The target is a type II toxin-antitoxin system HicB family antitoxin from Ligilactobacillus salivarius, possibly a single domain of it: MQEVMSYRGYKGTIEYSLEDNVLHGEVLGIRSLLSYEGNTLQELKDDFEDTIDDYFECCKNHNMTPEKPYKQNIVINLEPDL

The starting binder is an antibody Fv: VH: DVQLQESGPSLVKPSQTLSLTCSVTGDSSISDLQSWIRKFPGNRLEYMGYVYYDGDTFYNPSLKSRISITRDTSKNQYYLDLNSVTTEDTATYYCANGSPEYWGQGTLVTVSA VL: DIVLTQSPATLSVTPGNSVSLSCRASQSIARFVHWYQQKSHESPRLLIKAARSNVSGIPSRFSGSGSGTDFTLSINSVETEDFGMYFCQQAFNVPFTFGGGTKLEIK

This is the structural model for those sequences.
């Protein structure tokens, strides 16, 4: 089951690496490969939000409109507000 | 963990279609993006394209309309078709999953008469 | 397309010493760089995501830094198994592009 976070209209996964004892995830539904990590759930959420903010700033610097997630219907067994 | 294996011909004649199969095994929640990447002689890597878990595709414009990436989700197989090949398409072809975090072993395809 | 320029092309090092590998992007890509290692006859191996995030199973002697256009992969106390090719990849926008690589070789 995949839990997700939400920020500024973007969804991000929450995964746990037993080997490294670290939380990590990726932003869903866009072509850009945006990854984040944290040692706690709060740190993960902070890094996810920072990643999205960085993405918006990067798009602005390239005169690009941030890509909207175009396939949001794949969230299986997820709770929307984590 | 995810394991990927490329299969297909190692020799293709110019003007033919290069067709490769990627067989994916293992379980990963990050397997929503399947990519093809090739490495030319001289260590240059080129990202060819991907298919997303919903069937959406991206193809590198450098390949124009020659490339097609398709899938059979019931077999967990992904396919690369590259039309009208030339000797410049000689490369090692990799299928990959994720960021890409997981890579196949790679298969050398030589294009020659 | 976003061009990644890696330098140096070849880096000779005695095992035990530390090195830094450079990747420069033609346009700002924030933190969106991945680093790969590729040894002879092997597939690329992801080392670093998002400029600085370590990947599961990768030795802690590998670390990444940088943002914007200038990125660095650092290897602290190089070991003999670390020799090979290193590539950066921009992950901000399609088509994704790779740098030309840095060959890390003994001495």
């Amino acid at each position: 089951m995949q839990e997700v976070m939400s920020y500024r209209g973007y969804k991000g996964t929450i995964e746990y690496s037993l080997e490294d004892n670290v939380l990590h995830g990726e932003v869903l539904g866009i072509r850009s490969l945006l990854s984040y990590e944290g040692n706690t759930l709060q740190e993960l959420k902070d890094d996810f939000e920072d990643t999205i903010d960085d993405y918006f700033e990067c798009c602005k610097n390239h005169n690009m409109t941030p890509e909207k997630p175009y396939k949001q219907n794949i969230v299986i067994n997820l709770e929307p507000d984590l | 963990d995810v394991q990927l294996q490329e299969s297909g011909p190692s020799l293709v004649k110019p003007s033919q279609t290069l067709s490769l199969t990627c067989s994916v095994t293992g379980d990963s929640s990050i397997s929503d993006l399947q990519s093809w990447i090739r490495k030319f002689p001289g260590n240059r890597l080129e990202y060819m394209g991907y298919v997303y878990y919903d069937g959406d595709t991206f193809y590198n414009p450098s390949l124009k309309s020659r490339i097609s990436i398709t899938r059979d989700t019931s077999k967990n197989q992904y396919y690369l078709d590259l039309n009208s090949v030339t000797t410049e398409d000689t490369a090692t072809y990799y299928c990959a999953n994720g960021s890409p975090e997981y890579w196949g072993q790679g298969t050398l395809v030589t294009v020659s008469a | 397309d976003i061009v990644l320029t890696q330098s140096p092309a070849t880096l000779s090092v005695t095992p035990g010493n530390s090195v830094s590998l450079s990747c420069r992007a033609s346009q700002s890509i924030a933190r969106f760089v991945h680093w790969y290692q590729q040894k002879s006859h092997e597939s690329p191996r992801l080392l670093i995501k998002a400029a600085r995030s370590n990947v599961s199973g990768i030795p802690s002697r590998f670390s990444g830094s940088g943002s914007g256009t200038d990125f660095t992969l650092s290897i602290n106390s190089v070991e003999t198994e670390d020799f090979g090719m290193y590539f950066c990849q921009q992950a901000f926008n399609v088509p994704f592009t790779f740098g030309g690589g840095t060959k890390l070789e003994i001495k």

The site combines a helical face, running from acidic Asp47 and Asp54 to Tyr55, Cys58 and His62, with strand residues such as Glu26 and Ser35 and a loop spanning Arg31 to Leu34. The light chain initially covers the helix and strands, while the heavy chain reaches Glu26, Arg31 and the region around Tyr70. Binder residues carry the prefix H: or L: and are numbered sequentially along each chain; residues without a prefix belong to the target. Nothing here is measured in the laboratory: all structures and outcomes are computed.

For the variant combining H:Y53R, L:F32A and L:F92R, the interface is predicted to be far weaker than in the starting design, and no reliable pose emerges. Originally, H:Tyr53 rests on Ile74, L:Phe32 in CDR-L1 lies against Leu34, Thr51, Asp54 and Tyr55, and L:Phe92 in CDR-L3 covers Tyr55, Cys58, Cys59, His62 and Met64. Replacing these rings with a methyl group or charged chains probably sacrifices much nonpolar packing.

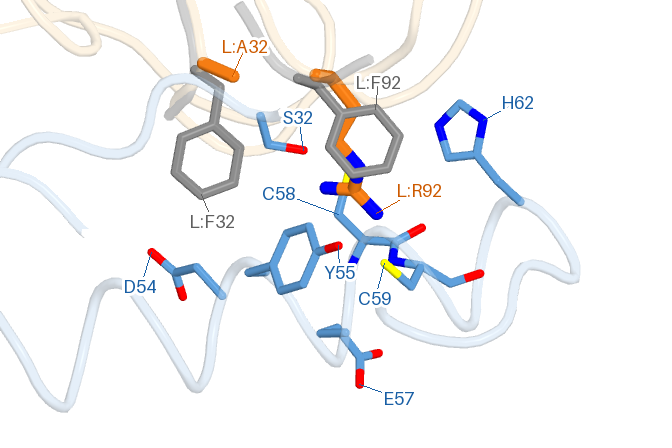
L:F92R and L:F32A laid onto the earlier pose near Asp54, Tyr55, Cys58 and His62, with old side chains gray, new ones orange and target residues blue. Only one of the repeated predictions is pictured each time, with dashes for its possible hydrogen bonds; some don't hold up in repeat predictions, and the text doesn't count them.

With H:D56F, L:I29V and L:S56D, affinity is estimated to be lower than that of the current lead, still the starting design. H:Phe56 trades a hydrogen bond to Tyr70 for packing on Arg31, and L:Val29, like the isoleucine, only grazes Cys58. L:Asp56 keeps the hydrogen bond to Ser17 but loses the backbone bond to Asp20 and brings a like charge near it. Repulsion may contribute, as may the loss of the hydrogen bond between L:Gln27 and His62.

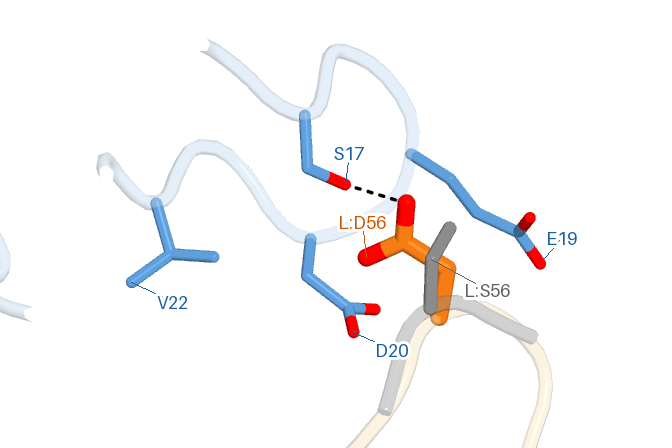
L:S56D beside Ser17, Glu19 and Asp20.

With L:F32R and L:A91Y, the binder is predicted to hold the target far less tightly, and its placement becomes uncertain. L:Ala91 packs on Leu33 and shares a backbone-to-backbone hydrogen bond with it, an approach so close that tyrosine may not fit. Arginine at L:32 could in principle pair with Asp54, but seems a poor partner for Leu34 and Tyr55.

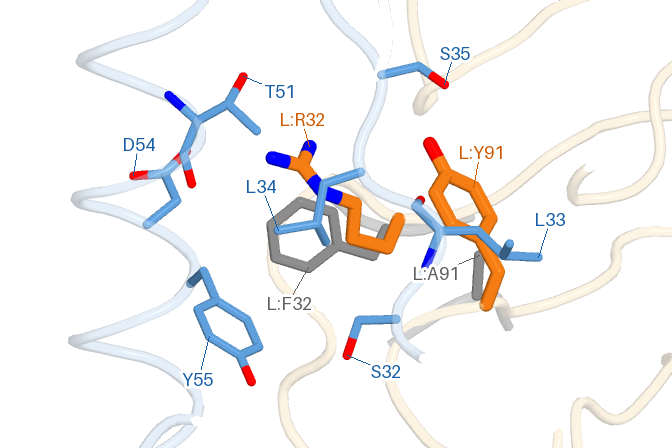
L:F32R and L:A91Y laid onto the earlier pose near Leu33, Leu34, Asp54 and Tyr55.

L:R31N alone is a large predicted loss for binding and leaves no dependable pose. This CDR-L1 arginine forms salt bridges with Asp47 and Asp54 and a hydrogen bond to Thr51. Asparagine is polar, but it is short and neutral, so it presumably can neither span these helical turns nor complement their charge.

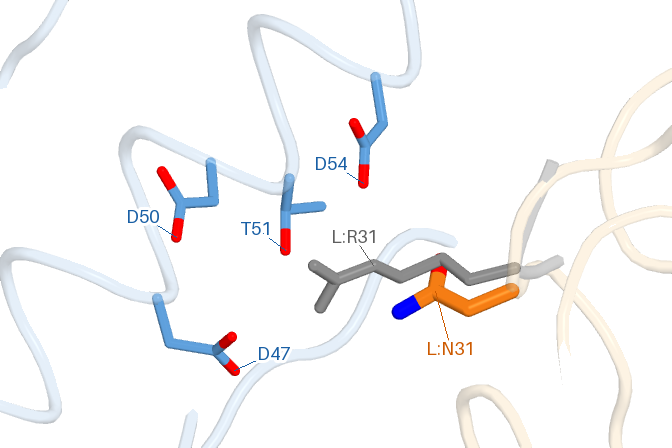
L:R31N beside Asp47, Asp50, Thr51 and Asp54.

For the H:Y50F, H:S99E and L:F92M variant, the modelled interface is far weaker, with no trustworthy pose. H:Tyr50, which packs on Arg31, loses only its hydroxyl. H:Ser99 hydrogen-bonds to Glu26, which a glutamate would be expected to repel, and flexible methionine may not reproduce the broad, flat contact of L:Phe92. Their separate effects cannot be resolved.

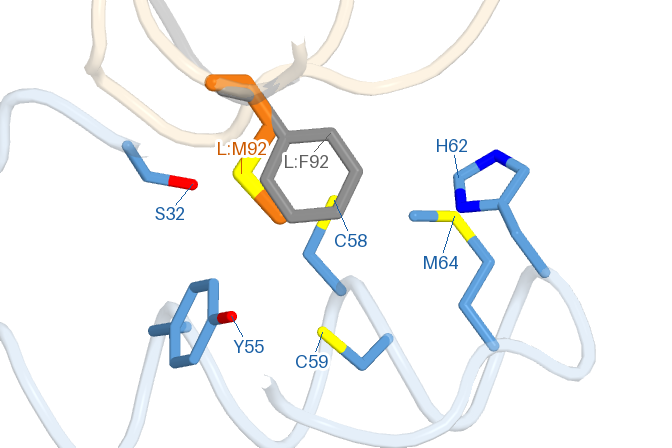
L:F92M beside Tyr55, Cys58, Cys59, His62 and Met64.

The affinity of the H:Y52F and L:S53I variant is estimated to be higher than that of the current lead. In CDR-H2, H:Tyr52 only brushes Gly29 and Ile30, whereas phenylalanine packs on Gly29 and Arg31. In CDR-L2, isoleucine extends the serine's contact with Glu37 along the strand to Ser35 and Tyr36. L:Arg52 also gains a salt bridge with Glu37, and H:Tyr53 shifts from Ile74 to Tyr70. Added nonpolar contact at either position could explain the gain, and both mutations are carried forward.

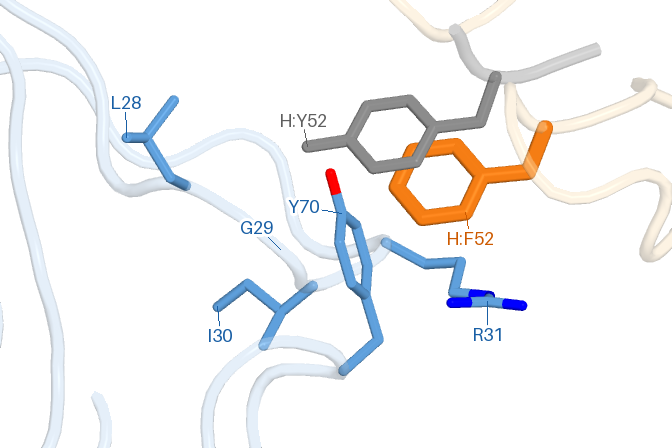
H:Y52F beside Gly29, Ile30, Arg31 and Tyr70.

With L:R31Y and L:F32H, the binder is expected to bind much less tightly, and no pose can be assigned with confidence. Tyrosine cannot replace the arginine's salt bridges to Asp47 and Asp54. Histidine preserves a ring at L:32, but a smaller, more polar one that may suit Leu34 and Tyr55 less well.

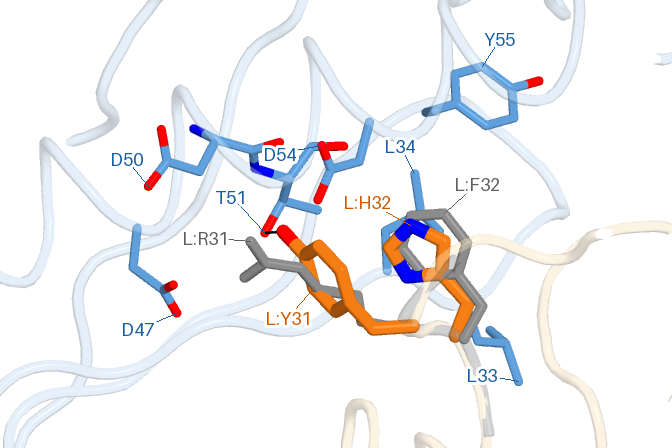
L:F32H and L:R31Y near Leu34, Asp47, Asp54 and Tyr55.

H:L33Y is a predicted gain for binding. The CDR-H1 leucine makes only glancing contact with the target's Arg31 and Leu33. Tyrosine packs on both and hydrogen-bonds to the backbone of Ile30 and Arg31. Its extra reach and terminal hydroxyl appear to suit a loop offering both side chains to lean on and available backbone groups. The mutation joins the current lead.

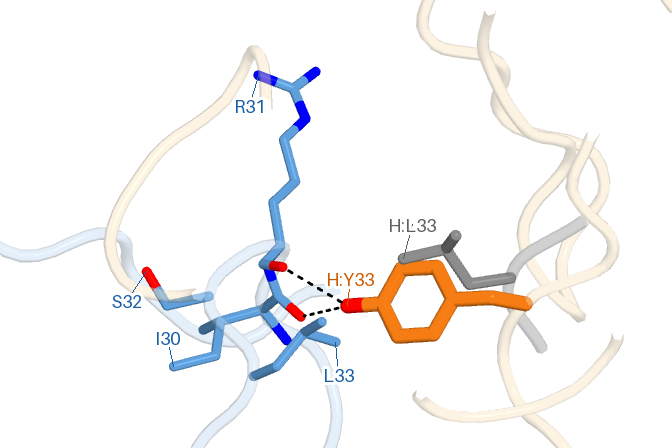
H:L33Y beside the target's Ile30, Arg31, Ser32 and Leu33.

For the L:R31Y, L:R52H and L:S56A variant, the computed interface is far poorer and the pose unresolved. L:Arg52 only skims Glu37 in the current lead, and alanine cannot make the hydrogen bond from L:Ser56 to Ser17. Losing the L:Arg31 salt bridges may be explanation enough, given the result with asparagine alone.

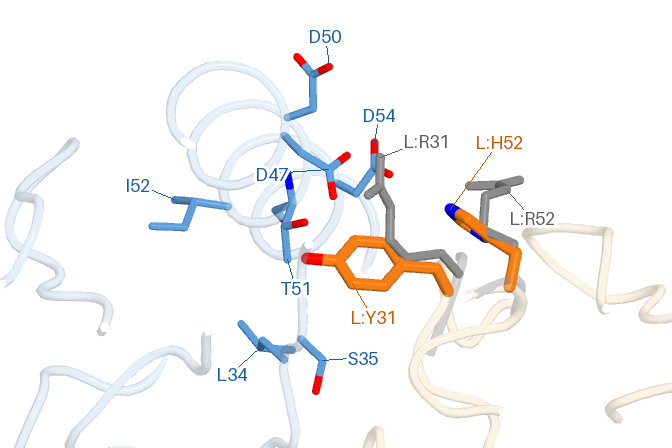
L:R31Y and L:R52H laid onto the earlier pose near Asp47, Thr51 and Asp54.

The L:F32L and L:N93Y variant's affinity is estimated to be far below that of the current lead, with no credible pose. Leucine keeps L:32 hydrophobic but lacks the flat ring that lies against Leu34 and the helix. Tyrosine adds considerable bulk where L:Asn93 meets Met64, so lost packing and crowding are both plausible.

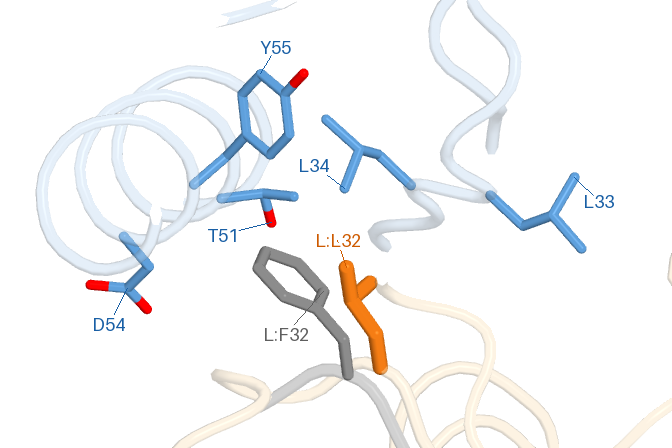
L:F32L beside Leu34, Thr51, Asp54 and Tyr55.

With L:A30I, the binder is predicted to bind less tightly. Alanine packs on Cys58 alone; isoleucine also reaches Asp54 and Glu57, and L:Phe32 gains contact with Cys58. The additional contacts evidently do not help, perhaps because a branched hydrocarbon beside two carboxylates hinders their hydration without offering a polar partner.

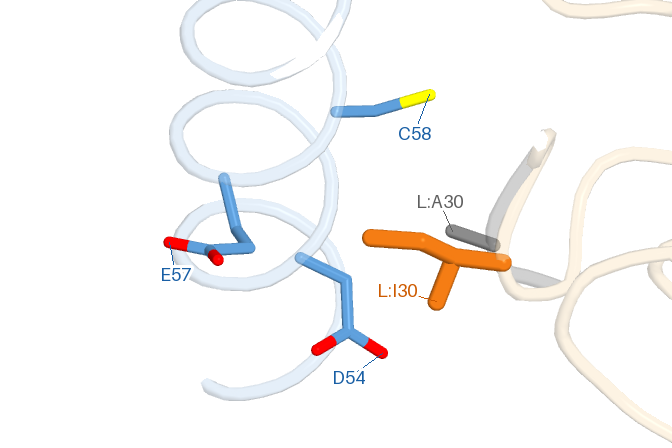
L:A30I beside Asp54, Glu57 and Cys58.

The combination of H:D54Q, L:A50Y and L:A91V is a large predicted loss for binding, and the model finds no convincing pose. H:Asp54 has only a marginal contact with Tyr70, but the two alanines sit directly against Ser35 and Leu33. Enlarging them may push the light chain away and break the backbone hydrogen bond at L:91.

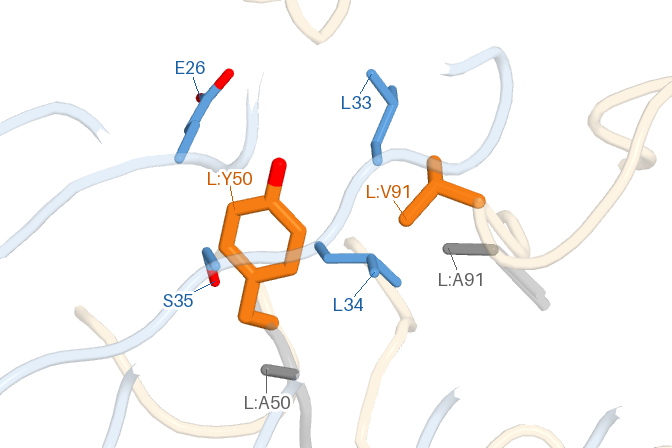
L:A50Y and L:A91V near Glu26, Leu33, Leu34 and Ser35.

For the L:Q89L variant, the interface is predicted to be weaker. The CDR-L3 glutamine just reaches Leu33, leucine makes no persistent target contact, and the distant hydrogen bond from L:Ser56 to Ser17 disappears. These small changes do not clearly explain the result; the glutamine may help support the binder's own structure.

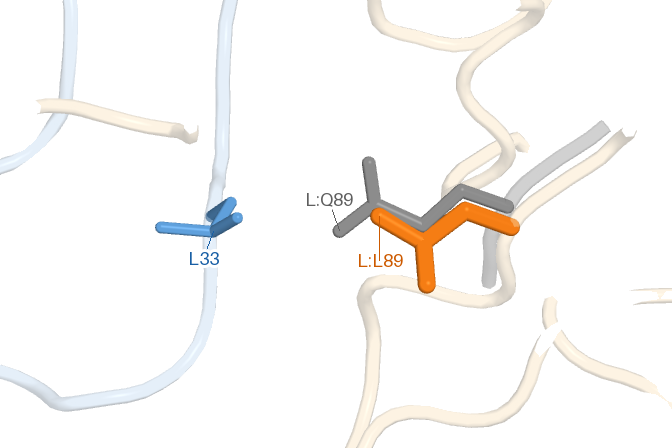
L:Q89L near Leu33.

With L:S56Y and L:F92L, estimated affinity falls far below that of the current lead. Tyrosine gives up the hydrogen bond to Ser17 and hardly engages Ser17 or Glu19. L:Leu92 retains the backbone hydrogen bond to Ser32 and packing on Tyr55, Cys58 and His62, but no longer reaches Cys59 or Met64. This suggests that leucine underfills the patch, although the change at L:56 may share responsibility.

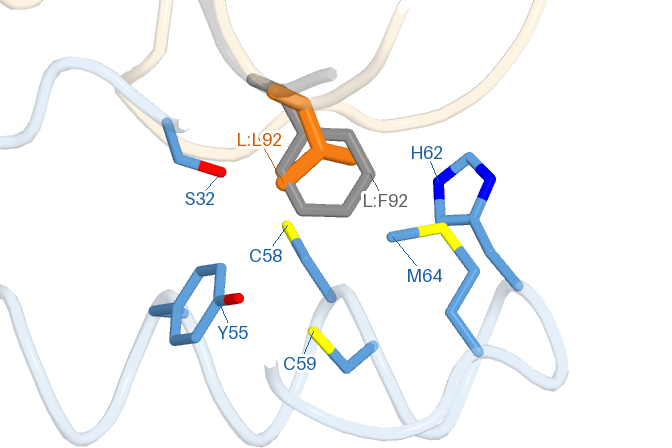
L:F92L beside Tyr55, Cys58, Cys59, His62 and Met64.

With L:F32Y, L:N54Y and L:F92D, the binder is expected to hold the target far more loosely, and no pose is well supported. L:Asn54 is peripheral, scarcely meeting Asp20. Aspartate at L:92 would put a charge against a largely nonpolar patch, a likely penalty that leaves it unclear whether L:32 can accept an added hydroxyl.

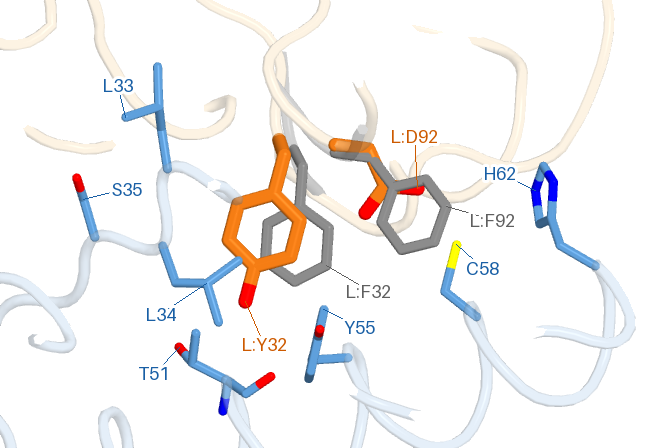
L:F92D and L:F32Y laid onto the earlier pose near Leu34, Tyr55, Cys58 and His62.

Together, H:P100L, H:E101K and L:N93V are a predicted gain for binding. Neither CDR-H3 position makes a lasting target contact before or after mutation. L:Val93 packs on Met64, as asparagine does, while H:Tyr33 loses its packing on Leu33. The contacts do not account for the improvement. Valine may be a better neighbor for methionine, lysine may favor an acidic target, or CDR-H3 may change shape. All three mutations are retained.

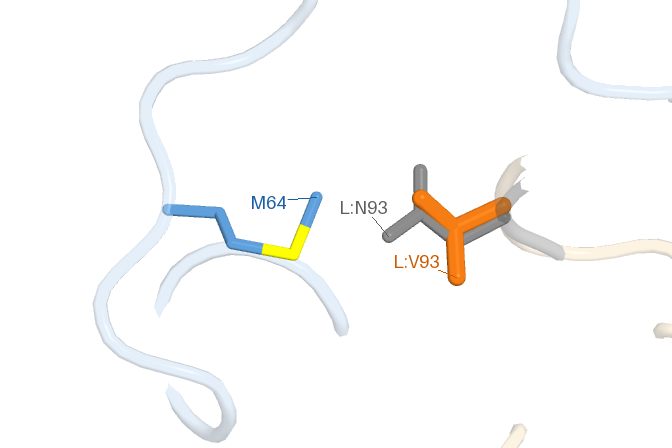
L:N93V beside Met64.

This last variant is the best overall, with a confidently modelled interface and predicted binding far stronger than at the start. It carries H:L33Y, H:Y52F, H:P100L, H:E101K, L:S53I and L:N93V: VH: DVQLQESGPSLVKPSQTLSLTCSVTGDSSISDYQSWIRKFPGNRLEYMGYVFYDGDTFYNPSLKSRISITRDTSKNQYYLDLNSVTTEDTATYYCANGSLKYWGQGTLVTVSA VL: DIVLTQSPATLSVTPGNSVSLSCRASQSIARFVHWYQQKSHESPRLLIKAARINVSGIPSRFSGSGSGTDFTLSINSVETEDFGMYFCQQAFVVPFTFGGGTKLEIK

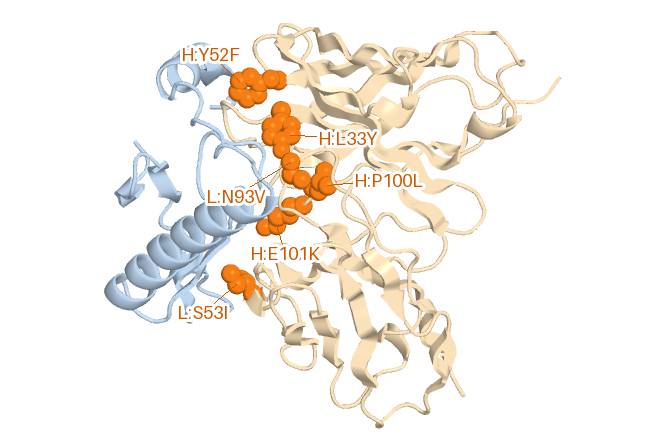
The final complex, with the target pale blue, the binder pale orange and side chains that differ from the start as orange spheres.

The predictions favor a long, positive side chain at L:31 to bridge Asp47 and Asp54, together with phenylalanine at L:32 against Leu34 and Tyr55 and at L:92 across the patch from Tyr55 to Met64. The evidence for arginine is direct, whereas the phenylalanines were only replaced alongside other mutations. Alanine appears to suit the close approaches at L:30, L:50 and L:91, and glutamine is preferred to leucine at L:89.

Around this core, the predictions favor tyrosine at H:33 to pack on the target's Arg31 and hydrogen-bond to its backbone. Phenylalanine at H:52, which finally rests on Tyr70, isoleucine at L:53 along the strand, valine at L:93, and leucine and lysine at H:100 and H:101 are supported only in combination. The changes to avoid appear to be removing the charge at L:31, shrinking or charging the two central rings, enlarging the close-fitting alanines, and placing acidic groups beside Asp20 or Glu26.